Antibody Fv variants against an SSI family serine proteinase inhibitor

The target was an SSI family serine proteinase inhibitor from Actinomycetes: MIGVLLLALLSGSQSETEAGSYDLSITTEAGLEKRATLTCRPTGGMHPEARAACRQLVKARGDIAAIPPADGVCTTEYAPVTLRAFGLWNGTEKEFEGIFSNQCVANRQTGGHVFNF

Starting Fv (each chain numbered sequentially, with heavy and light residues prefixed H: and L:, and target residues unprefixed): VH: EVQLVESGAEVKKPGASVKVSCKASGYTFTSSLITWVRQAPGQGLEWMGWIVDGKGFTNYAQRLQGRVTMTTDTSTSTAYMELRSLRSDDTAVYYCARRPVYSSSDIGTRKYPWGQGTLVTVSS VL: DIQMTQSPSSLSASVGDRVTITCRASQSVSSALNWYQQKPGKAPKLLISAARYLRSGVPSRFSGSGSGTDFTLTISSLQPDDFATYYCQQYLAAPRTFGQGTKLEIK

Predicted complex (target, then binder):
């Protein structure tokens, strides 16, 4: 009988649910570009690792710069890349940009999943 | 509030070198990307290159490659741009600009400070 | 290098006019485009990033649009404070080239 009470409780928790979407790019120094799209809650987009990427993003409250670096070793090869993301997280427009000495470093520093495409 | 203060105006002869400094003040920030842009009198803006603060790698405009060196001193939060083999067409105001190497934010909310500009005049 | 071409090079307009400045890239820069305003003797001021996003503190009469190769800066109702030179800059690839500038003068 108490459906109104359940809706009220769910309304409170729903306002804090982490969800969003990002358009992602990896660009070389010459301007060659790889793109992916990512949605979280529900998980989707044109992204080969959407589930793992979304787990990291949800934990970081959509803040790509707050995702902990992945473990691992990268070569010292100098082939700089720029990572970019533009999207919505909890209804707020977000931007990310990062410049790294090579793609391995870029991927590791951003958690190993969001920009692994 | 982060501010960038550049060194004073310089007058140089052709063939000399100039080294412009760009000192950051304000609260501590993470690794910085320092960009140098110049503007000849009455002309537009020209991107010269950038350096990552600390152990930074650099990226220079091709037409300046071989004549420009950018460095940083992390302990004093100061960036340097040295231009060698000066020519009269290097006469310009030289600006530094700073942003984080990487960041997430609400779109449009970060401010990326510029220095006040350093006039370098190259004349015989 | 990606060349950025602005049009027009200069423009005279009256207070209250709608002003449009265009910027064309020699190849696609996606949405990686900045618009700057520069007043004489001052450093450039970033107005718009990612083609359309207004920076904090910039008046809402400024707007940007476009993607790929064609971009537009619009001032919906020109004010005396808007008389300046405007530059686009692509930041997709190094060198992060600027357009040649558009000088906006008040009639």
């Amino acid at each position: 009988m108490i459906g109104v009470l359940l809706l009220a409780l769910l309304s409170g928790s729903q306002s804090e649910t982490e969800a969003g979407s990002y358009d992602l790019s990896i660009t070389t120094e010459a301007g060659l570009e790889k793109r992916a799209t990512l949605t979280c809650r529900p998980t989707g987009g044109m992204h080969p690792e959407a589930r793992a990427a979304c787990r990291q993003l949800v934990k970081a409250r959509g803040d790509i710069a707050a995702i902990p670096p992945a473990d691992g070793v990268c070569t010292t090869e100098y082939a700089p890349v720029t990572l970019r993301a533009f999207g919505l997280w909890n209804g707020t427009e977000k931007e990310f940009e990062g410049i790294f000495s090579n793609q391995c470093v870029a991927n590791r520093q951003t958690g190993g999943h969001v920009f692994n495409f | 509030e982060v501010q960038l203060v550049e060194s004073g105006a310089e007058v140089k002869k052709p063939g000399a070198s100039v080294k412009v400094s760009c000192k950051a003040s304000g609260y501590t920030f993470t690794s910085s990307l320092i960009t140098w842009v110049r503007q000849a009198p009455g002309q537009g803006l020209e991107w010269m290159g950038w350096i990552v603060d600390g152990k930074g790698f650099t990226n220079y405009a091709q037409r300046l490659q071989g004549r420009v060196t950018m460095t940083t001193d992390t302990s004093t939060s100061t960036a340097y741009m040295e231009l060698r083999s000066l020519r009269s067409d290097d006469t310009a105001v030289y600006y530094c600009a700073r942003r984080p190497v990487y960041s997430s934010s609400d779109i449009g909310t970060r401010k990326y400070p510029w220095g006040q500009g350093t006039l370098v005049t190259v004349s015989s | 290098d990606i060349q950025m071409t602005q049009s027009p090079s200069s423009l005279s307009a009256s207070v209250g006019d709608r002003v449009t400045i265009t910027c064309r890239a020699s190849q696609s820069v996606s949405s990686a485009l900045n618009w700057y305003q520069q007043k004489p003797g001052k450093a450039p001021k970033l107005l718009i990033s990612a083609a359309r996003y207004l920076r904090s503190g910039v008046p809402s009469r400024f707007s940007g649009s476009g993607s790929g190769t064609d971009f537009t800066l619009t001032i919906s109702s020109l004010q005396p404070d808007d008389f300046a030179t405007y530059y686009c800059q692509q930041y997709l690839a190094a060198p992060r080239t600027f357009g040649q500038g558009t000088k906006l003068e008040i009639k």

All structures and effects on binding were computed by a predictive model, and none was measured.

1. The first variant carried H:Pro100→Ala in CDR-H3, where the proline had no lasting contact with the target. Computed binding was tighter than for the starting design. The alanine made no lasting contact either, but salt bridges appeared from H:Arg110 to Glu97 and from L:Arg96 to Glu29, while some packing was lost elsewhere. Removing the proline's backbone constraint may have let the loop settle differently. This variant became the reference, the design on which further swaps were made and judged.

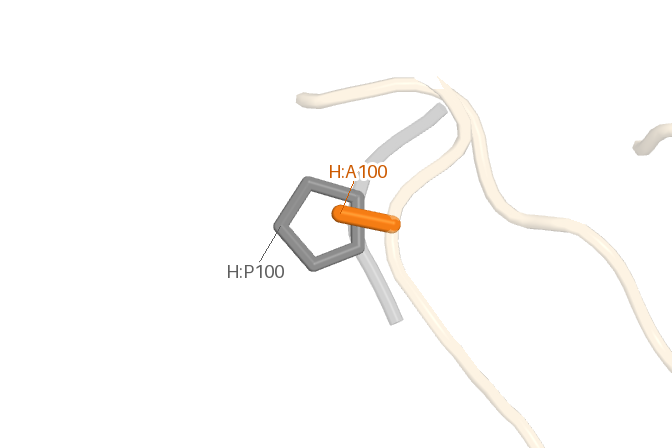
H:Pro100→Ala, with the old side chain gray and the new one orange; target residues, blue in close-ups, are too distant to appear here. The close-ups each come from a single predicted structure, whose polar contacts are dashed; only those that persist from model to model count as bonds in the text.

2. In H:Phe57→Tyr/H:Arg110→Tyr/L:Tyr91→Phe, the phenylalanine had rested on Tyr78 and Ser101, the arginine had touched Glu95 and paired with Glu97, and the tyrosine had lain against Arg84. Following these swaps, the modelled complex was less stable, and the reference stood. H:Tyr57 and L:Phe91 kept their predecessors' partners, whereas H:Tyr110 only grazed Glu95, and L:Arg96 lost its bridge to Glu29. The cost could not be assigned to any one swap.

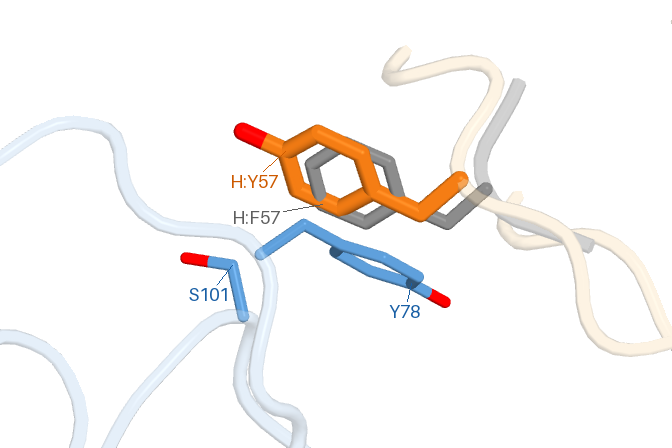
H:Phe57→Tyr beside the target's Tyr78 and Ser101.

3. H:Ile107→Val/L:Ser31→Thr/L:Ala32→Phe altered an isoleucine that lay against Phe86, Glu93, Lys94 and Glu95, and two CDR-L1 residues without steady contacts. Predicted affinity went up, and the variant became the reference. H:Val107 gave up Phe86 but kept the rest, including a backbone hydrogen bond with Glu93. L:Thr31 remained uninvolved, while L:Phe32 reached Thr27, Glu33 and Arg84. A ring covering strand surface that alanine could not reach was the likeliest benefit, although it was not tested alone.

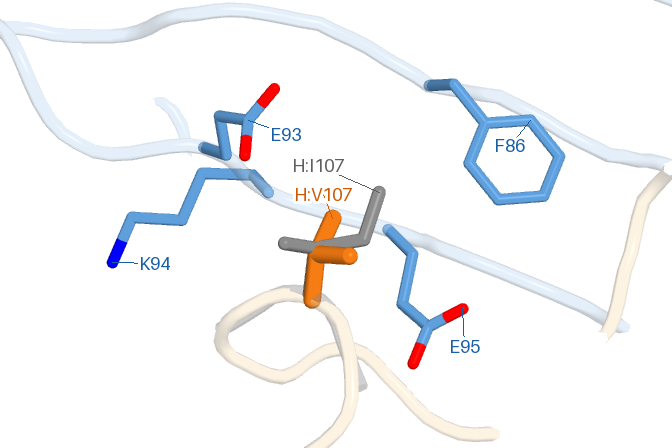
H:Ile107→Val with the target's Phe86, Glu93, Lys94 and Glu95.

4. H:Ser105→Val/H:Val107→Ile/L:Phe32→Gly changed residues whose backbones bonded to Glu95 and Glu93, respectively, and removed the ring on Thr27, Glu33 and Arg84. In the prediction, the combination seemed to hurt binding greatly, and it was dropped. Both backbone bonds survived, but L:Gly32 offered no steady contact, and H:Val101 no longer leaned on Ile99. Since an earlier reference had accommodated H:Ile107, suspicion fell on the missing ring, with H:Val105 a possible contributor.

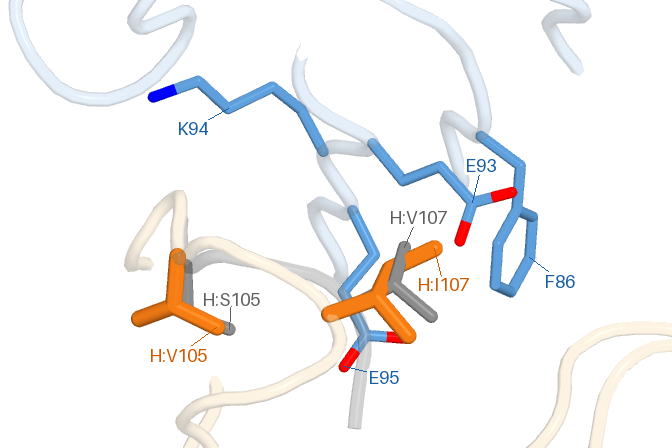
H:Ser105→Val/H:Val107→Ile with the target's Phe86, Glu93, Lys94 and Glu95.

5. Before H:Gly108→Leu/L:Tyr53→Met/L:Leu92→Tyr, the glycine's backbone had bonded to Glu95, the tyrosine had touched Phe86, and the leucine had met Thr27 and Gly31. Computationally, this variant bound far less favorably than the reference, which was retained. H:Leu108 touched Glu93 in place of bonding to Glu95. Both light-chain residues gained contacts, but the Fv shifted and the backbone bond between H:Val101 and Ile99 broke. A bulky side chain in place of glycine may have disturbed the fit of CDR-H3.

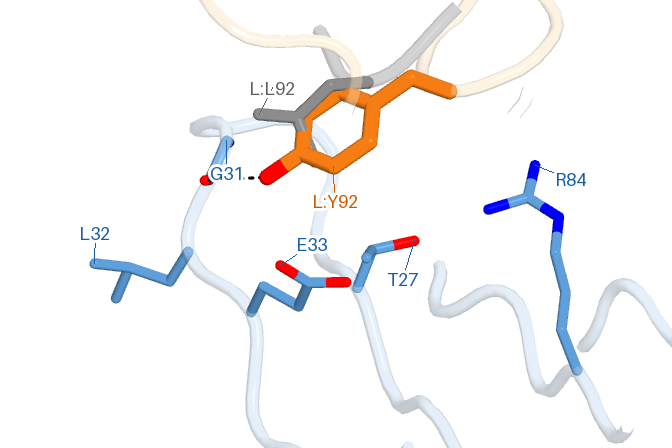
L:Leu92→Tyr among the target's Thr27, Gly31, Leu32, Glu33 and Arg84.

6. The single swap H:Arg110→Ile removed a salt bridge to Glu97. Computed binding was essentially unaltered, so the reference stayed. The isoleucine settled against Glu95, and H:Arg99 packed against Glu97. The lost bridge was apparently dispensable, perhaps because H:Arg99 already offered that glutamate a positive partner.

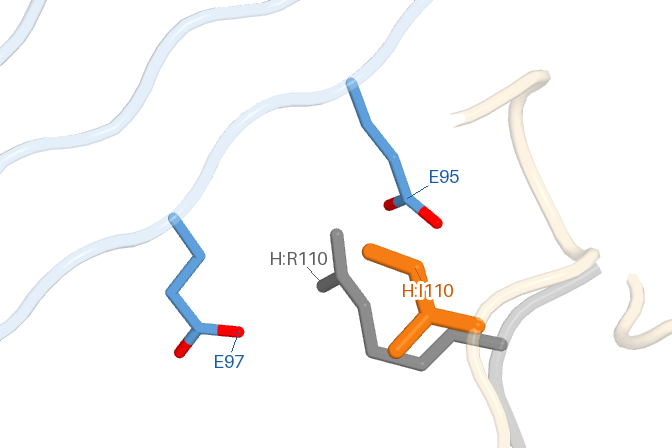
H:Arg110→Ile near the target's Glu95 and Glu97.

7. H:Leu33→Tyr/H:Ser104→Asn/L:Ser30→Tyr replaced a leucine on Ile99 and two hydrogen-bonding serines. H:Ser104 had engaged Asp63 and the Ala65 backbone, and L:Ser30 had engaged Glu33 and Arg35. After these swaps, the complex was predicted to be much less stable, and they were discarded. H:Tyr33 still met Ile99, but L:Tyr30 had no steady partner. H:Asn104 pressed on Asp63 and Phe96 and bonded to the Ile64 backbone, while H:Gly108 lost its bond to Glu95. The larger residues probably fitted poorly where small hydroxyl groups had served.

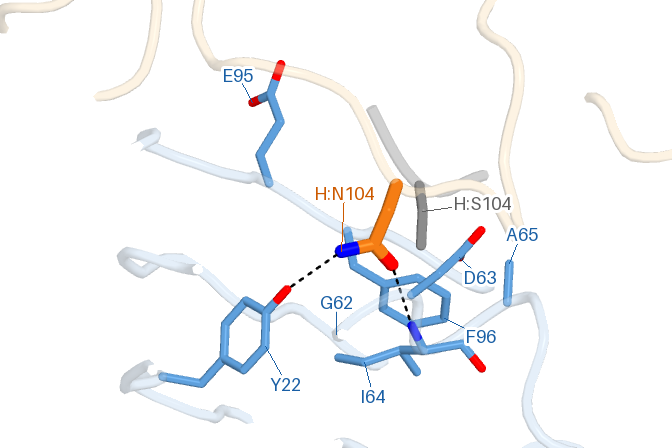
H:Ser104→Asn with target residues including Asp63, Ile64, Ala65 and Phe96.

8. In H:Arg110→Ile/L:Tyr91→Asp/L:Ala94→Leu, the arginine had paired with Glu97, the tyrosine had lain on Arg84, and the alanine had shared a backbone bond with Glu29. Predicted affinity rose, making this the reference. H:Ile110 again touched Glu95. L:Asp91 formed a salt bridge and a backbone hydrogen bond to Arg84, despite sitting near the negative Glu97, and L:Leu94 added packing to the bond with Glu29. Because the heavy-chain swap alone had been neutral, the gain probably came from CDR-L3, through charge pairing, added packing or both.

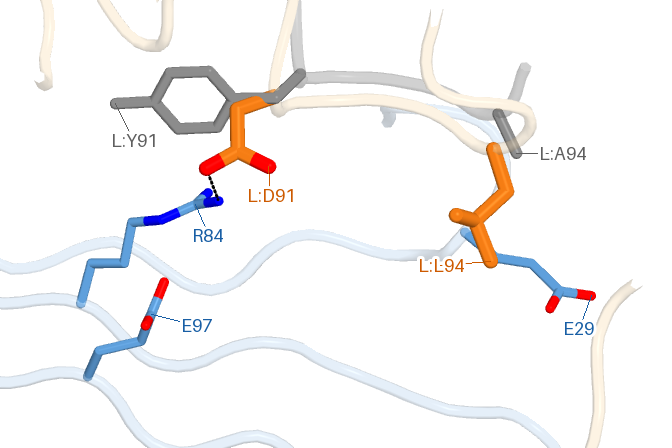
L:Tyr91→Asp/L:Ala94→Leu with the target's Glu29, Arg84 and Glu97.

9. H:Val107→His/H:Ile110→Lys/L:Phe32→Trp exchanged the valine along Glu93, Lys94 and Glu95, the isoleucine on Glu95, and the ring on Ser25 and Arg84. As modelled, the set seemed neutral for binding and was not adopted. H:His107 kept its backbone bond but packed only against Glu93, while H:Lys110 still touched Glu95. L:Trp32 additionally reached Phe86 and hydrogen-bonded to Glu33. Gains from the larger ring may have offset the reduced packing in CDR-H3.

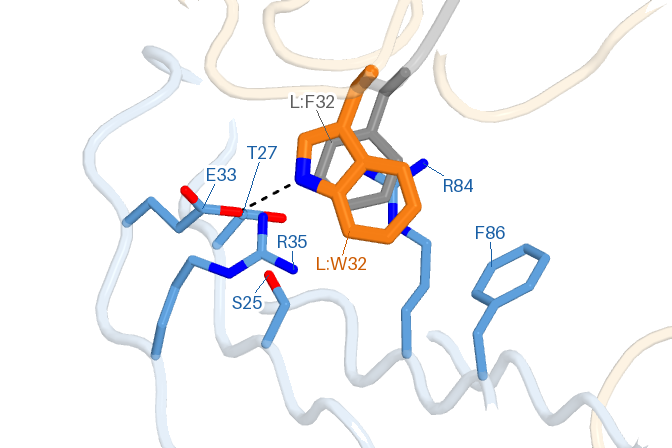
L:Phe32→Trp with target residues including Ser25, Glu33, Arg84 and Phe86.

10. H:Val101→Ile/L:Ser30→Gly/L:Tyr53→Phe involved a valine that both packed and backbone-bonded with Ile99, a serine bonded to Glu33, and a tyrosine on Phe86. In the calculation, the variant bound less favorably than the reference and was set aside. L:Phe53 kept Phe86 and added Glu93, but H:Ile101 merely brushed Glu97 and Ile99, and L:Gly30 scarcely reached Arg35. The hydrogen bonds lost at these last two positions offered a plausible explanation.

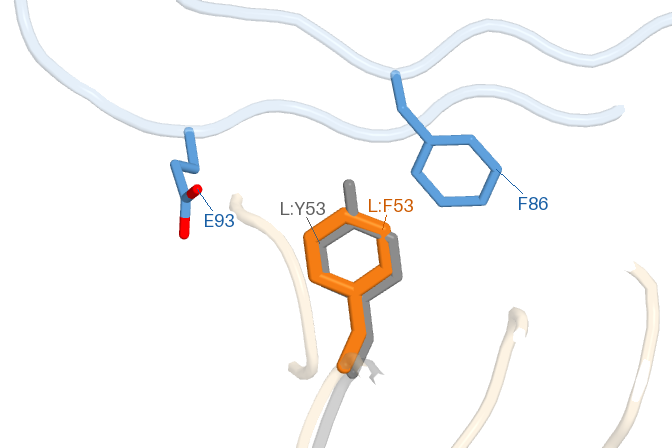
L:Tyr53→Phe beside the target's Phe86 and Glu93.

11. H:Tyr102→Phe took the hydroxyl from a residue that lay against Ala65, Phe96 and Phe100 and bonded to the Gln109 backbone. Computed binding was about the same, leaving the reference in place. Phenylalanine lost the hydrogen bond but preserved the packing, which suggested that the hydroxyl added little at this hydrophobic patch.

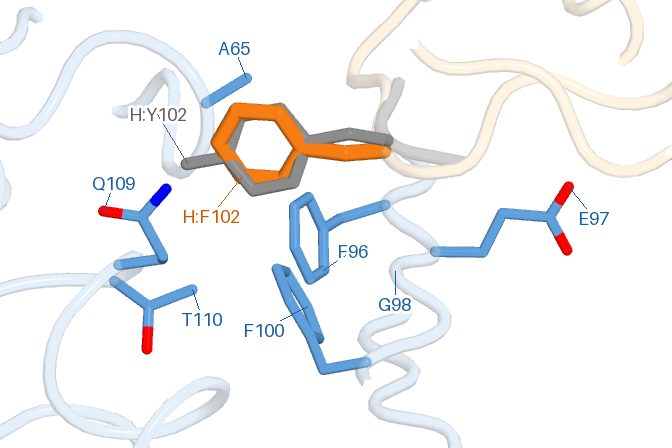
H:Tyr102→Phe with target residues including Ala65, Phe96, Phe100 and Gln109.

12. Before H:Phe57→Ile/H:Ser103→Asp/H:Tyr112→Ser, the phenylalanine had touched Tyr78 and Ser101, the serine had shared a backbone bond with Glu97, and the tyrosine had grazed Glu97. With these swaps, the modelled complex was far less stable, and the reference was kept. H:Ile57 retained its partners, but H:Asp103 and H:Ser112 had no steady contact. H:Val101 also lost its bond to Ile99, and H:Ser104 its bond to Asp63. Repulsion between the new aspartate and this acidic surface may have loosened the loop.

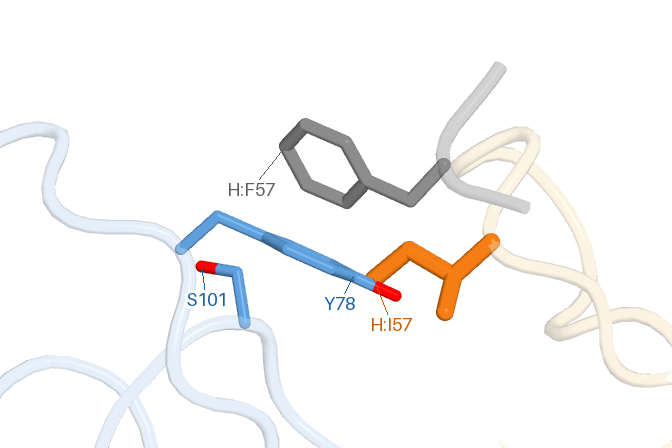
H:Phe57→Ile beside the target's Tyr78 and Ser101.

13. H:Ser103→Gln/H:Gly108→Tyr/L:Leu94→Phe enlarged residues whose backbones bonded to Glu97, Glu95 and Glu29, respectively. Predicted affinity fell sharply, and none of the swaps was carried forward. L:Phe94 behaved like the leucine, and H:Tyr108 found Lys94 and the Glu95 backbone, but H:Gln103 left Glu97 and only skimmed Asp63. The Fv shifted, and the bond between H:Val101 and Ile99 disappeared. Together with variants 5 and 12, this suggested that H:Ser103 and H:Gly108 suited a close approach to the target strand, though neither was changed alone.

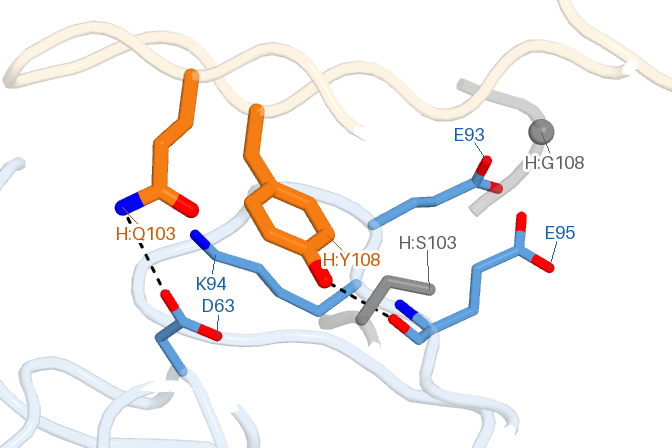
H:Ser103→Gln/H:Gly108→Tyr with the target's Asp63, Glu93, Lys94 and Glu95, the old binder superimposed on the new pose.

14. H:Asn59→Thr changed a CDR-H2 residue in marginal contact with Glu29. The swap seemed to leave predicted binding unchanged and was not retained. Both H:Thr59 and H:Trp50 hydrogen-bonded to Tyr78, while packing was gained at Ile99 and Phe100 and lost at Ala65 and Ser25. These changes may simply have balanced.

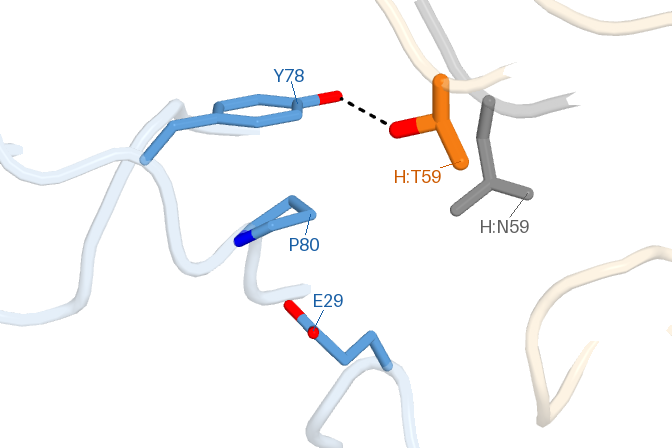
H:Asn59→Thr near the target's Glu29, Tyr78 and Pro80.

15. H:Tyr102→Gly/L:Ser30→Asn/L:Arg55→Lys replaced the ring on Ala65, Phe96 and Phe100, the serine bonded to Glu33, and an arginine paired with Glu95. Computationally, the variant bound much less favorably than the reference and was rejected. L:Asn30 and L:Lys55 preserved their predecessors' interactions. H:Gly102 gained a backbone bond with Glu97 but lost the packing, and H:Val101 lost its bond to Ile99. Given that phenylalanine had been tolerated, removal of the ring was the most likely cause.

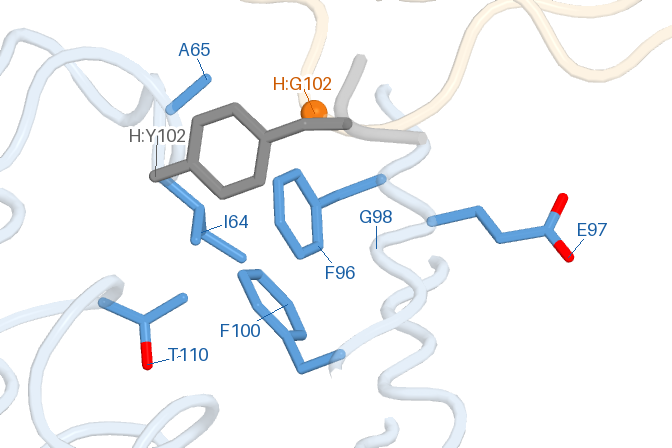
H:Tyr102→Gly with target residues including Ala65, Phe96, Glu97 and Phe100.

The best design was variant 8, which differed from the start by H:Pro100→Ala/H:Ile107→Val/H:Arg110→Ile/L:Ser31→Thr/L:Ala32→Phe/L:Tyr91→Asp/L:Ala94→Leu. Its predicted binding was far better than that of the starting Fv, and its interface was modelled with confidence.

Final sequence: VH: EVQLVESGAEVKKPGASVKVSCKASGYTFTSSLITWVRQAPGQGLEWMGWIVDGKGFTNYAQRLQGRVTMTTDTSTSTAYMELRSLRSDDTAVYYCARRAVYSSSDVGTIKYPWGQGTLVTVSS VL: DIQMTQSPSSLSASVGDRVTITCRASQSVSTFLNWYQQKPGKAPKLLISAARYLRSGVPSRFSGSGSGTDFTLTISSLQPDDFATYYCQQDLALPRTFGQGTKLEIK

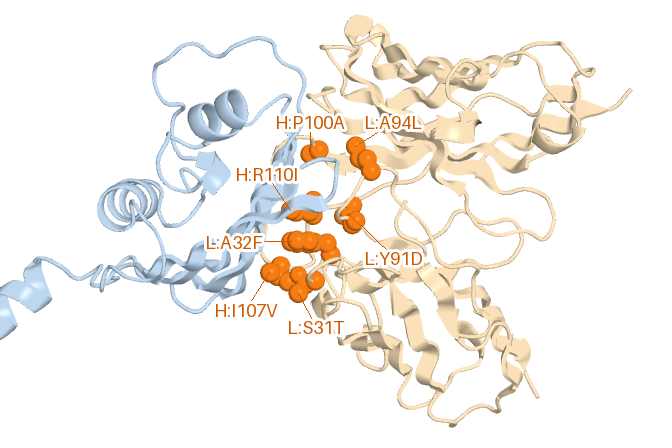
The final complex, with the target pale blue, the binder pale orange and side chains that differ from the start as orange spheres.

The predictions favored a CDR-H3 running along the target strand from Glu93 to Ile99, held by backbone bonds from H:Val101, H:Ser103, H:Ser105, H:Val107 and H:Gly108. They favored alanine over proline at H:100, an aromatic ring at H:102 against Ala65, Phe96 and Phe100, small uncharged residues from H:103 to H:105, and glycine at H:108. Positions H:59 and H:110 were more permissive.

In the light chain, the favored design placed an aromatic residue at L:32 and an aspartate at L:91 against Arg84, leucine at L:94 against Glu29, and a small hydrogen-bonding residue at L:30 beside Glu33. Most of these preferences were inferred from combined swaps. Within that limit, the predictions argued against stripping the rings from H:102 or L:32, and against adding bulk or negative charge where the small residues of CDR-H3 met the acidic strand.